# Minibinder swaps against the Weissella cibaria RusA endodeoxyribonuclease

The site on this RusA family crossover junction endodeoxyribonuclease posed a problem of mixed chemistry. It centered on a helical stretch rich in methionine and other nonpolar residues, bordered by polar and charged side chains and by loops. A binder had to cover the greasy surface without burying polar groups that had no partner.

Target sequence: MAYINLTFEIEPVQQQRPRHTKFSSKPHDPVQTRNFKSLLKGMAAMAMIRKGYPKLSGPILYRVAFYRSIPKSWSKKKQKAAHELIEPVVTTPDTDNYVKSLSDSLNDIVWEDDRTVVGFSAIKAYSEQPRIVIEAWNPTHEDILSFIPRENADE

Starting 75-residue minibinder: MREEALKFLEEFVEDAKKEFGLVFKLESLPFKDDEVTAFFITEDGIRFLIYLHYNEDENDFDVTLRPRNDDEEEE

The predicted pose of the binder on its target:
């Protein structure tokens, strides 16, 4: 039963939209997106090596938090609310954009294959320490059941 | 401390290639006081920094990575 917990001290990057070129209608990844993914790969490899974590195989669940820096232009009251996790992140980028970049970067480094990820939870939040925190593990049956939405029970 | 930091970085580069097939090339390794800054480039040309600071309490390095802009000076 393997478990990993990693922190990447990096500002989560806004995913830039793919750009079209003069000679193609198909989008391609912007340079900033490729840089972020490559950096995350290096950070993940370093962390796995340093912690002695084996690459996860089998079914995987993970939890991830994307901590954005608190805007300096906000009032002190709003900055404090953000610091205390009272003010949620309700601006772009969307949480799924962060997850896609993370998943692409961690594939074949933290886990063998994205197909083995059977579920995840993700949240964006503010922090004075911008970072990405992920924990991933091989789940028990009870762990999987806890991820399944509750349904109304018939009386 | 310099030799220890260099050994750490060489082992990281070797392990990253062996374990994950990732190739990192060390561009430069400036030393300043108690801190080592390593400048790396990936095969696809992405540049980043590794900061090493020796943590005496844990007898190991504190390691920080961050991206480096193409315009930042190499030292």

All structures and binding effects described here were computed, and none was measured at the bench. Every swap was made in the binder, and each variant was built on and compared with the current lead. At first this was the starting design, which the calculation could not place reliably on the target.

## F20H/L65Q

F20 in binder helix 1 became histidine, and L65 in strand 4 became glutamine. Neither old residue had dependable contacts. The variant scored below the start and was dropped. Both swaps made nonpolar positions more polar, but the binder still had no settled position, so contacts could not explain the decline.

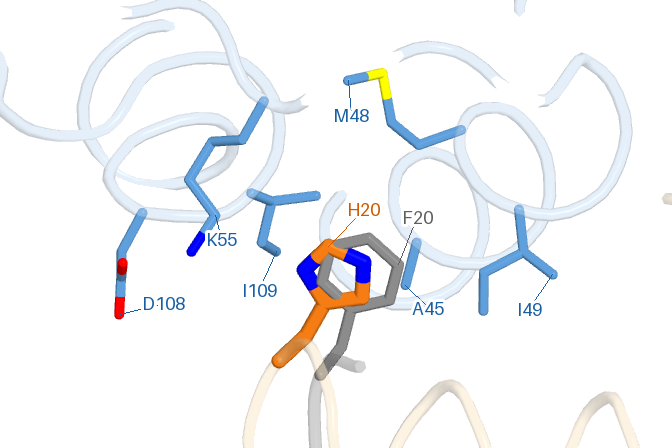
F20H near target A45, M48, I49 and I109, with the old side chain in gray, the new one in orange and target residues in blue. The close-ups each come from a single predicted structure, whose polar contacts are dashed; the discussion ignores those that don't recur across predictions.

## F20Y/P67A

The next variant paired tyrosine at binder position 20 with alanine in place of strand 4 P67, again with no established contacts to lose. Predicted affinity was essentially unchanged, and the start remained the current lead. Y20 lay against target A45, I49, K55 and I109, and A67 met target L39. Definite contacts thus appeared without a better result.

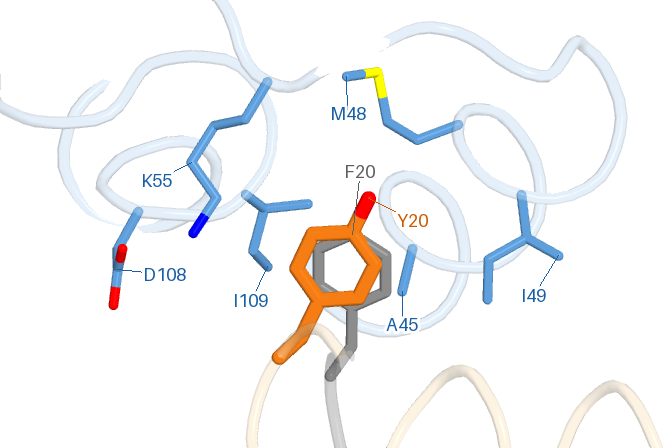
F20Y with target A45, M48, I49, K55, D108 and I109.

## V63M

V63 in binder strand 4, which had no assignable partner, was lengthened to methionine. The calculation disfavored this swap, and it was not kept. The binding mode remained uncertain, leaving no structural explanation.

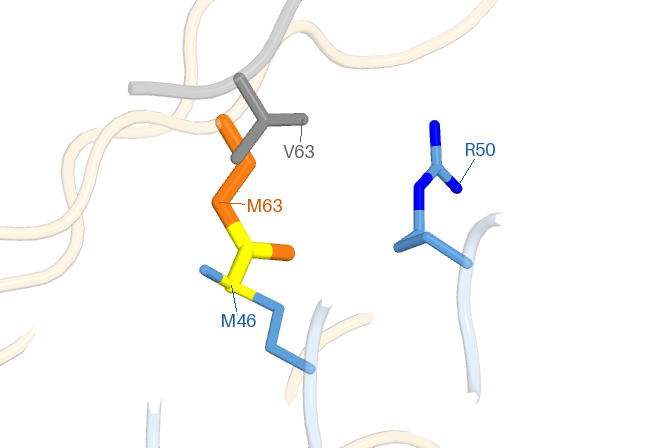
V63M beside target M46 and R50.

## D44I/R66Y

Binder loop residue D44 became isoleucine and strand 4 R66 became tyrosine, neither having had a reliable contact. The pair scored below the current lead and was discarded. Trading charges for larger nonpolar or aromatic surfaces produced no well-defined complex, and the cause of the drop was unclear.

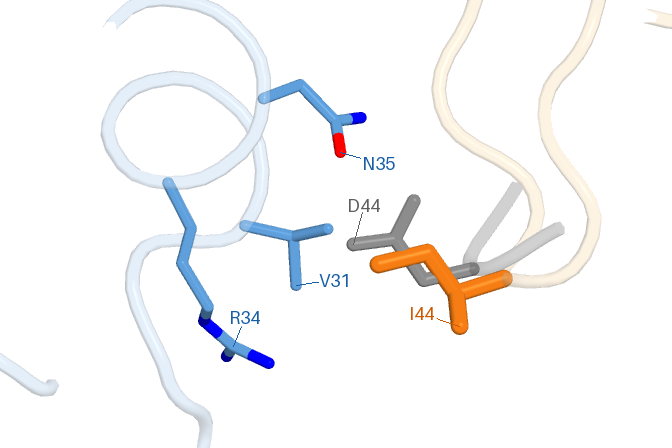
D44I near target V31, R34 and N35, with the old binder laid onto the new pose.

## E19R/F48Y

E19 in binder helix 1 was reversed in charge, and F48 in strand 3 received a hydroxyl. Their earlier contacts were undefined. Predicted affinity increased, and this variant became the current lead.

The binder now had a definite position. R19 hydrogen-bonded to the backbone of target Y53, while Y48 rested on target L39 and G42 and hydrogen-bonded to the backbone of S38 and L39. Because glycine has no side chain, a ring can approach a helix closely there. The directional bonds may have fixed the binder's orientation, although this comparison could not divide the credit between the swaps.

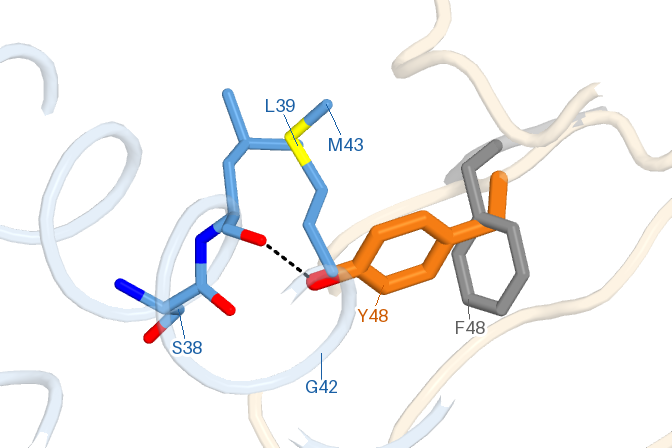
F48Y with target S38, L39, G42 and M43, with the old binder laid onto the new pose.

## F24K/I46N

Binder F24, in strand 1, grazed target G42, and binder I46, in strand 3, sat against target N35, S38 and L39. They became lysine and asparagine. The variant scored far below the current lead and was abandoned. It could no longer be placed with confidence. Polar groups may have disrupted the packing or the binder's own fold, and either swap could have been responsible.

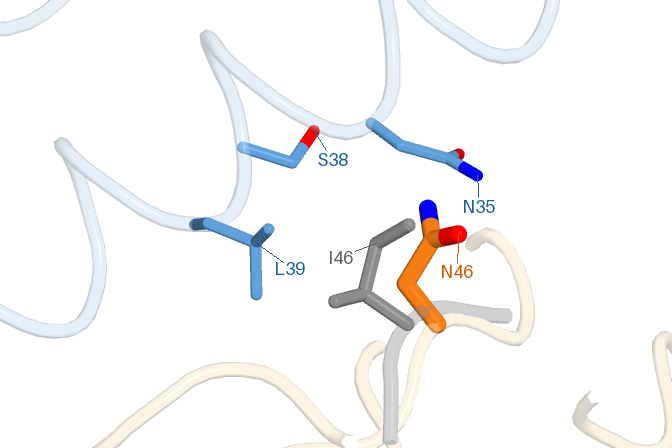
I46N near target N35, S38 and L39, with the variant laid onto the earlier design's pose.

## V63M on the E19R/F48Y background

Methionine was tried again at binder V63, which now touched target M46 and R50. The calculation showed no real preference, so valine stayed. M63 met the same partners while the binder shifted on the target, suggesting that the extra length was accommodated without adding anything useful.

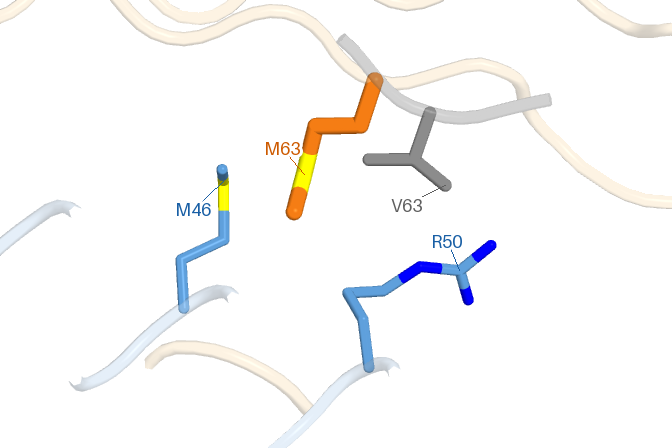
V63M with target M46 and R50.

## F12L

F12 in binder helix 1 leaned on target M46 and I49 and was shortened to leucine. This swap was favored by the calculation and carried forward. L12 retained target I49, while binder F24 picked up target M46. Removing the bulky ring may have let neighboring side chains settle more closely around the target helix.

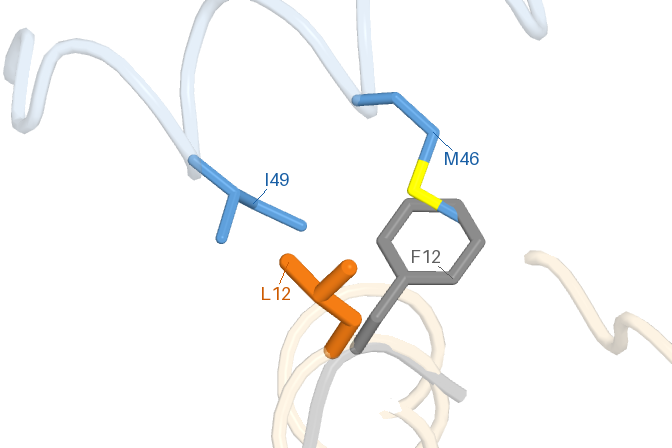
F12L beside target M46 and I49.

## I46M

Binder I46, lying against target N35, S38 and L39, was exchanged for methionine. The variant scored above the current lead and replaced it. The partners were unchanged, so they did not account for the gain. An unbranched, flexible side chain may simply have followed this surface better.

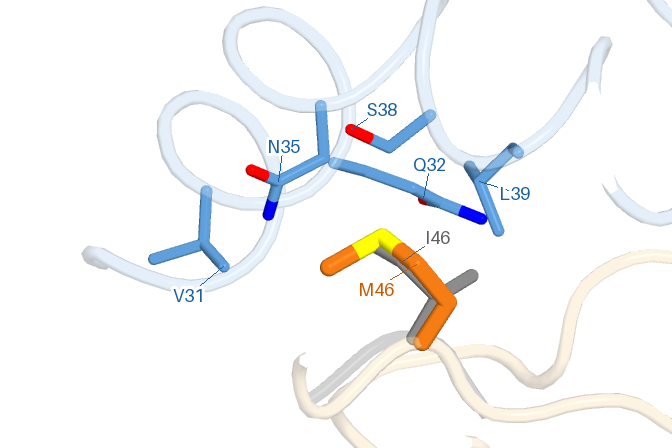
I46M with target V31, Q32, N35, S38 and L39.

## A16V

A16 in binder helix 1 only brushed target M46 and I49 before being enlarged to valine. Predicted affinity rose, and the swap was retained. V16 made full contact with both residues, and binder R19 now also lay along target I49. The added methyl groups probably filled a small nonpolar gap.

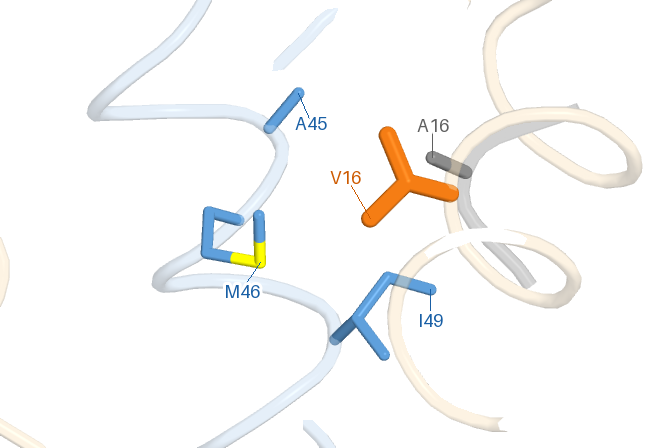
A16V with target A45, M46 and I49.

## M46E/Y48L

Binder M46, on target N35, S38 and L39, became glutamate. Binder Y48, which covered target L39, G42 and M43 and bonded to the backbone of S38 and L39, became leucine. The calculation disfavored the pair, and the current lead stood.

E46 touched target R34, N35 and L39 and hydrogen-bonded to the N35 backbone. L48 kept the tyrosine's packing partners but could not make its hydrogen bonds. Elsewhere, binder D44 bonded to target S38, and binder R19 left target I49. The lost tyrosine bonds or a partly buried charge could each have outweighed the new contacts.

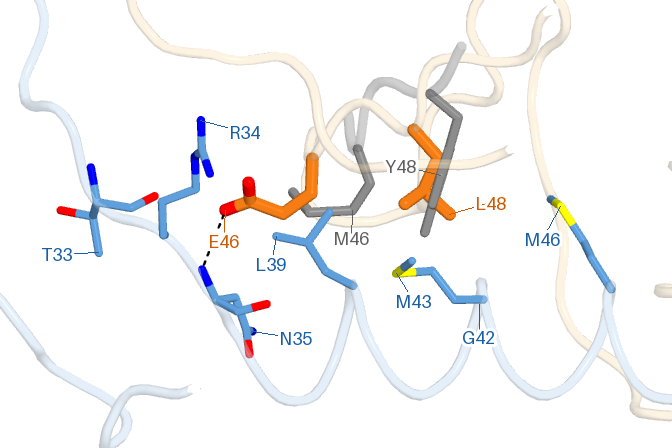
M46E/Y48L with target R34, N35, L39, G42 and M43.

## E73V

E73, in a loop near the binder's C terminus, had no lasting contact with the target and was changed to valine. The variant scored level with the current lead and was not adopted. V73 also stayed out of the interface, which probably explained the indifference.

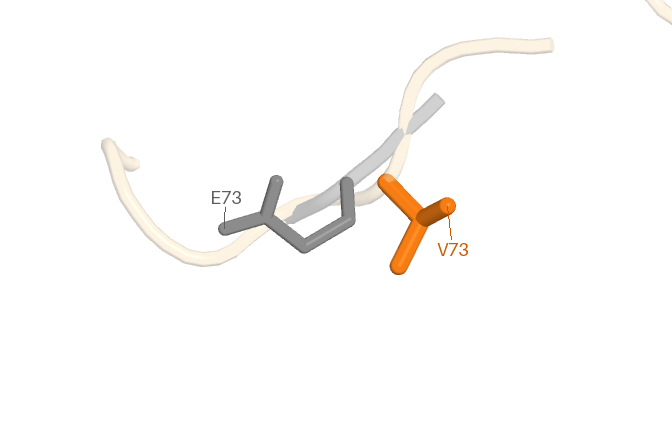
E73V with the old binder laid onto the new pose and no target residue close enough to draw.

## R19E/Y48Q

Binder R19, which touched target I49 and bonded to the Y53 backbone, reverted to glutamate. Binder Y48, still on target L39, G42 and M43 and bonded to the S38 and L39 backbone, became glutamine. Predicted affinity decreased sharply, and both swaps were rejected.

E19 kept target I49 but lost the bond to Y53. Q48 hydrogen-bonded to target S38 and touched L39, yet no longer covered G42 or M43, and binder P67 also lost target M43. Glutamine seemed a poor substitute for a hydroxyl held on a ring, though the charge reversal may have contributed.

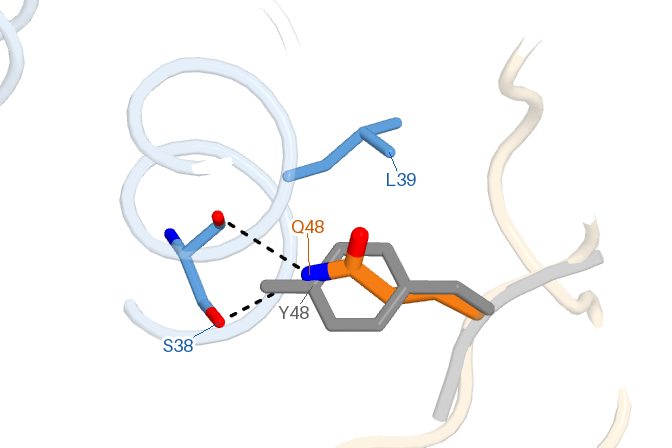
Y48Q near target S38 and L39, with the old binder laid onto the new pose.

## Y48F

This swap removed only the hydroxyl of binder Y48, the residue bonded to the backbone of target S38 and L39 and packed over L39, G42 and M43. The variant was strongly disfavored, and tyrosine stayed.

F48 touched only target L39, and binder P67 again lost target M43. Added contacts elsewhere, including binder L22 with target K41, did not compensate. This isolated swap suggested that the hydroxyl anchored the binder to the target backbone, consistent with the declines when leucine or glutamine occupied the position.

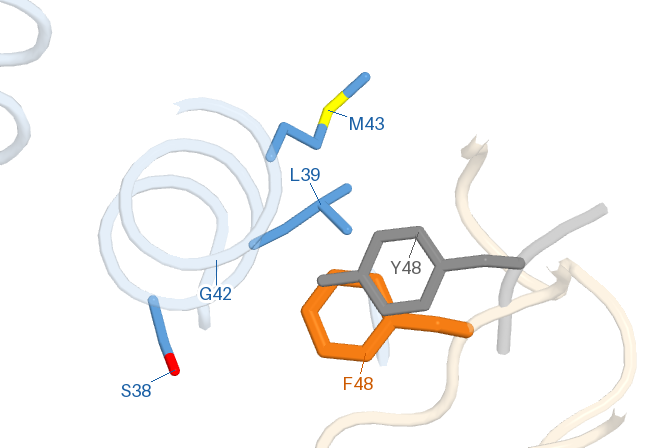
Y48F with target S38, L39, G42 and M43.

## V63M/N69R

Binder V63, by now touching only target R50, became methionine, while loop residue N69, with no persistent partner, became arginine. Together they scored above the current lead and were carried forward.

M63 stayed on target R50, R69 found no regular partner, and binder V16 gained target A45. These contacts did little to explain the result. V63M alone had been disfavored or neutral on earlier backgrounds, and N69R was never tested alone, so neither could be credited.

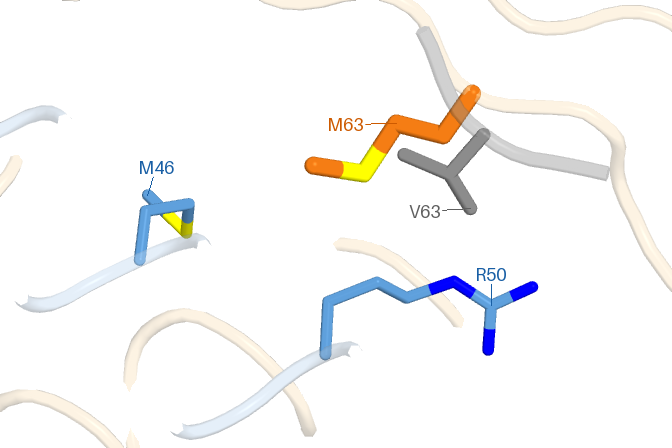
V63M next to target M46 and R50.

## L65W

L65 in binder strand 4 rested on target M43 and M46 and was enlarged to tryptophan. Predicted affinity fell, so leucine was kept. W65 held both methionines and reached target A47 and R50, while binder M63 gained target M46. The wider footprint did not help, perhaps because the rigid indole crowded the interface.

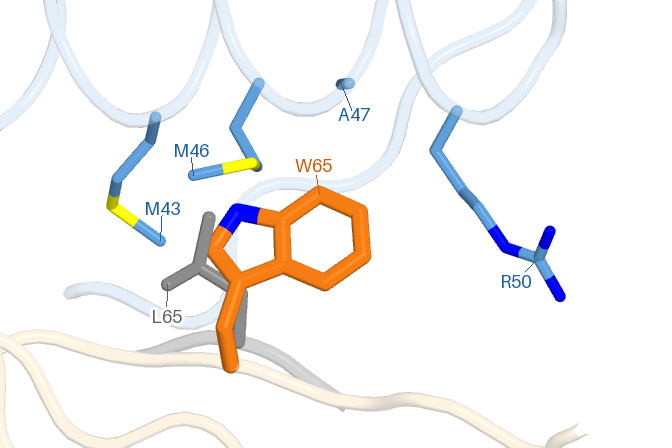
L65W with target M43, M46, A47 and R50.

## F20I

Binder F20, which covered target A45, M48, I49 and I109, was replaced by isoleucine. Predicted affinity held roughly steady, and phenylalanine remained. I20 kept all those partners except target M48. Binder L22 gained target K41, and binder D15 lost target I49. This patch apparently accepted a branched aliphatic side chain as well as a ring.

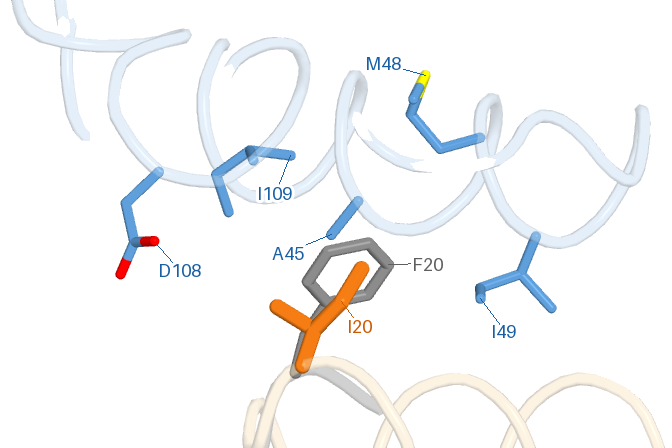
F20I with target A45, M48, I49, D108 and I109.

## The final design

The best design was the V63M/N69R variant, carrying F12L/A16V/E19R/I46M/F48Y/V63M/N69R in all. It scored far above the start and had a confidently predicted interface.

Final sequence: MREEALKFLEELVEDVKKRFGLVFKLESLPFKDDEVTAFFITEDGMRYLIYLHYNEDENDFDMTLRPRRDDEEEE

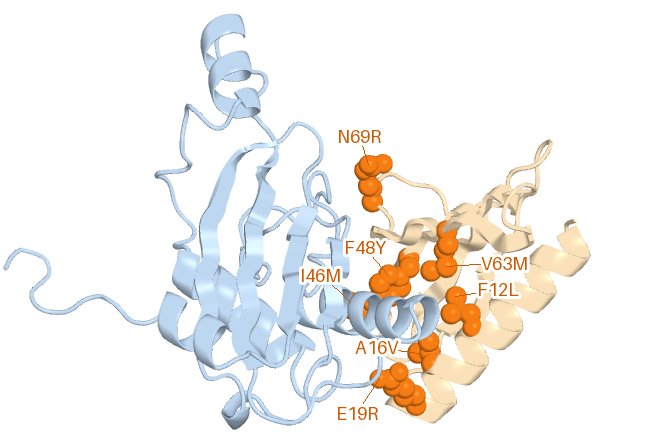
The final complex, with the target in pale blue, the binder in pale orange and side chains that differ from the start as orange spheres.

## What the target wanted from a binder

The predictions most clearly favored tyrosine at binder position 48, with its ring over target L39, G42 and M43 and hydrogen bonds to the backbone of S38 and L39. Beside it, flexible methionine was preferred to isoleucine at binder position 46.

On binder helix 1, the calculation favored medium-sized nonpolar residues around target A45, M46 and I49, namely leucine at position 12 and valine at 16. Position 20 accepted phenylalanine or isoleucine. Binder R19 reached the target Y53 backbone, although its contribution was never isolated.

In the final model, binder F24, L65 and P67 extended the nonpolar cover over target L39, G42, M43 and M46. Target R50 was held by packing from binder F8, L12 and M63, a salt bridge with D60 and a hydrogen bond from the F61 backbone.

The predictions argued against replacing binder Y48 or putting tryptophan at 65, and, on the weaker evidence of paired swaps, against polar residues at 24 and 46. Overall, they favored closely fitted nonpolar side chains and hydrogen bonds to the target backbone over added bulk.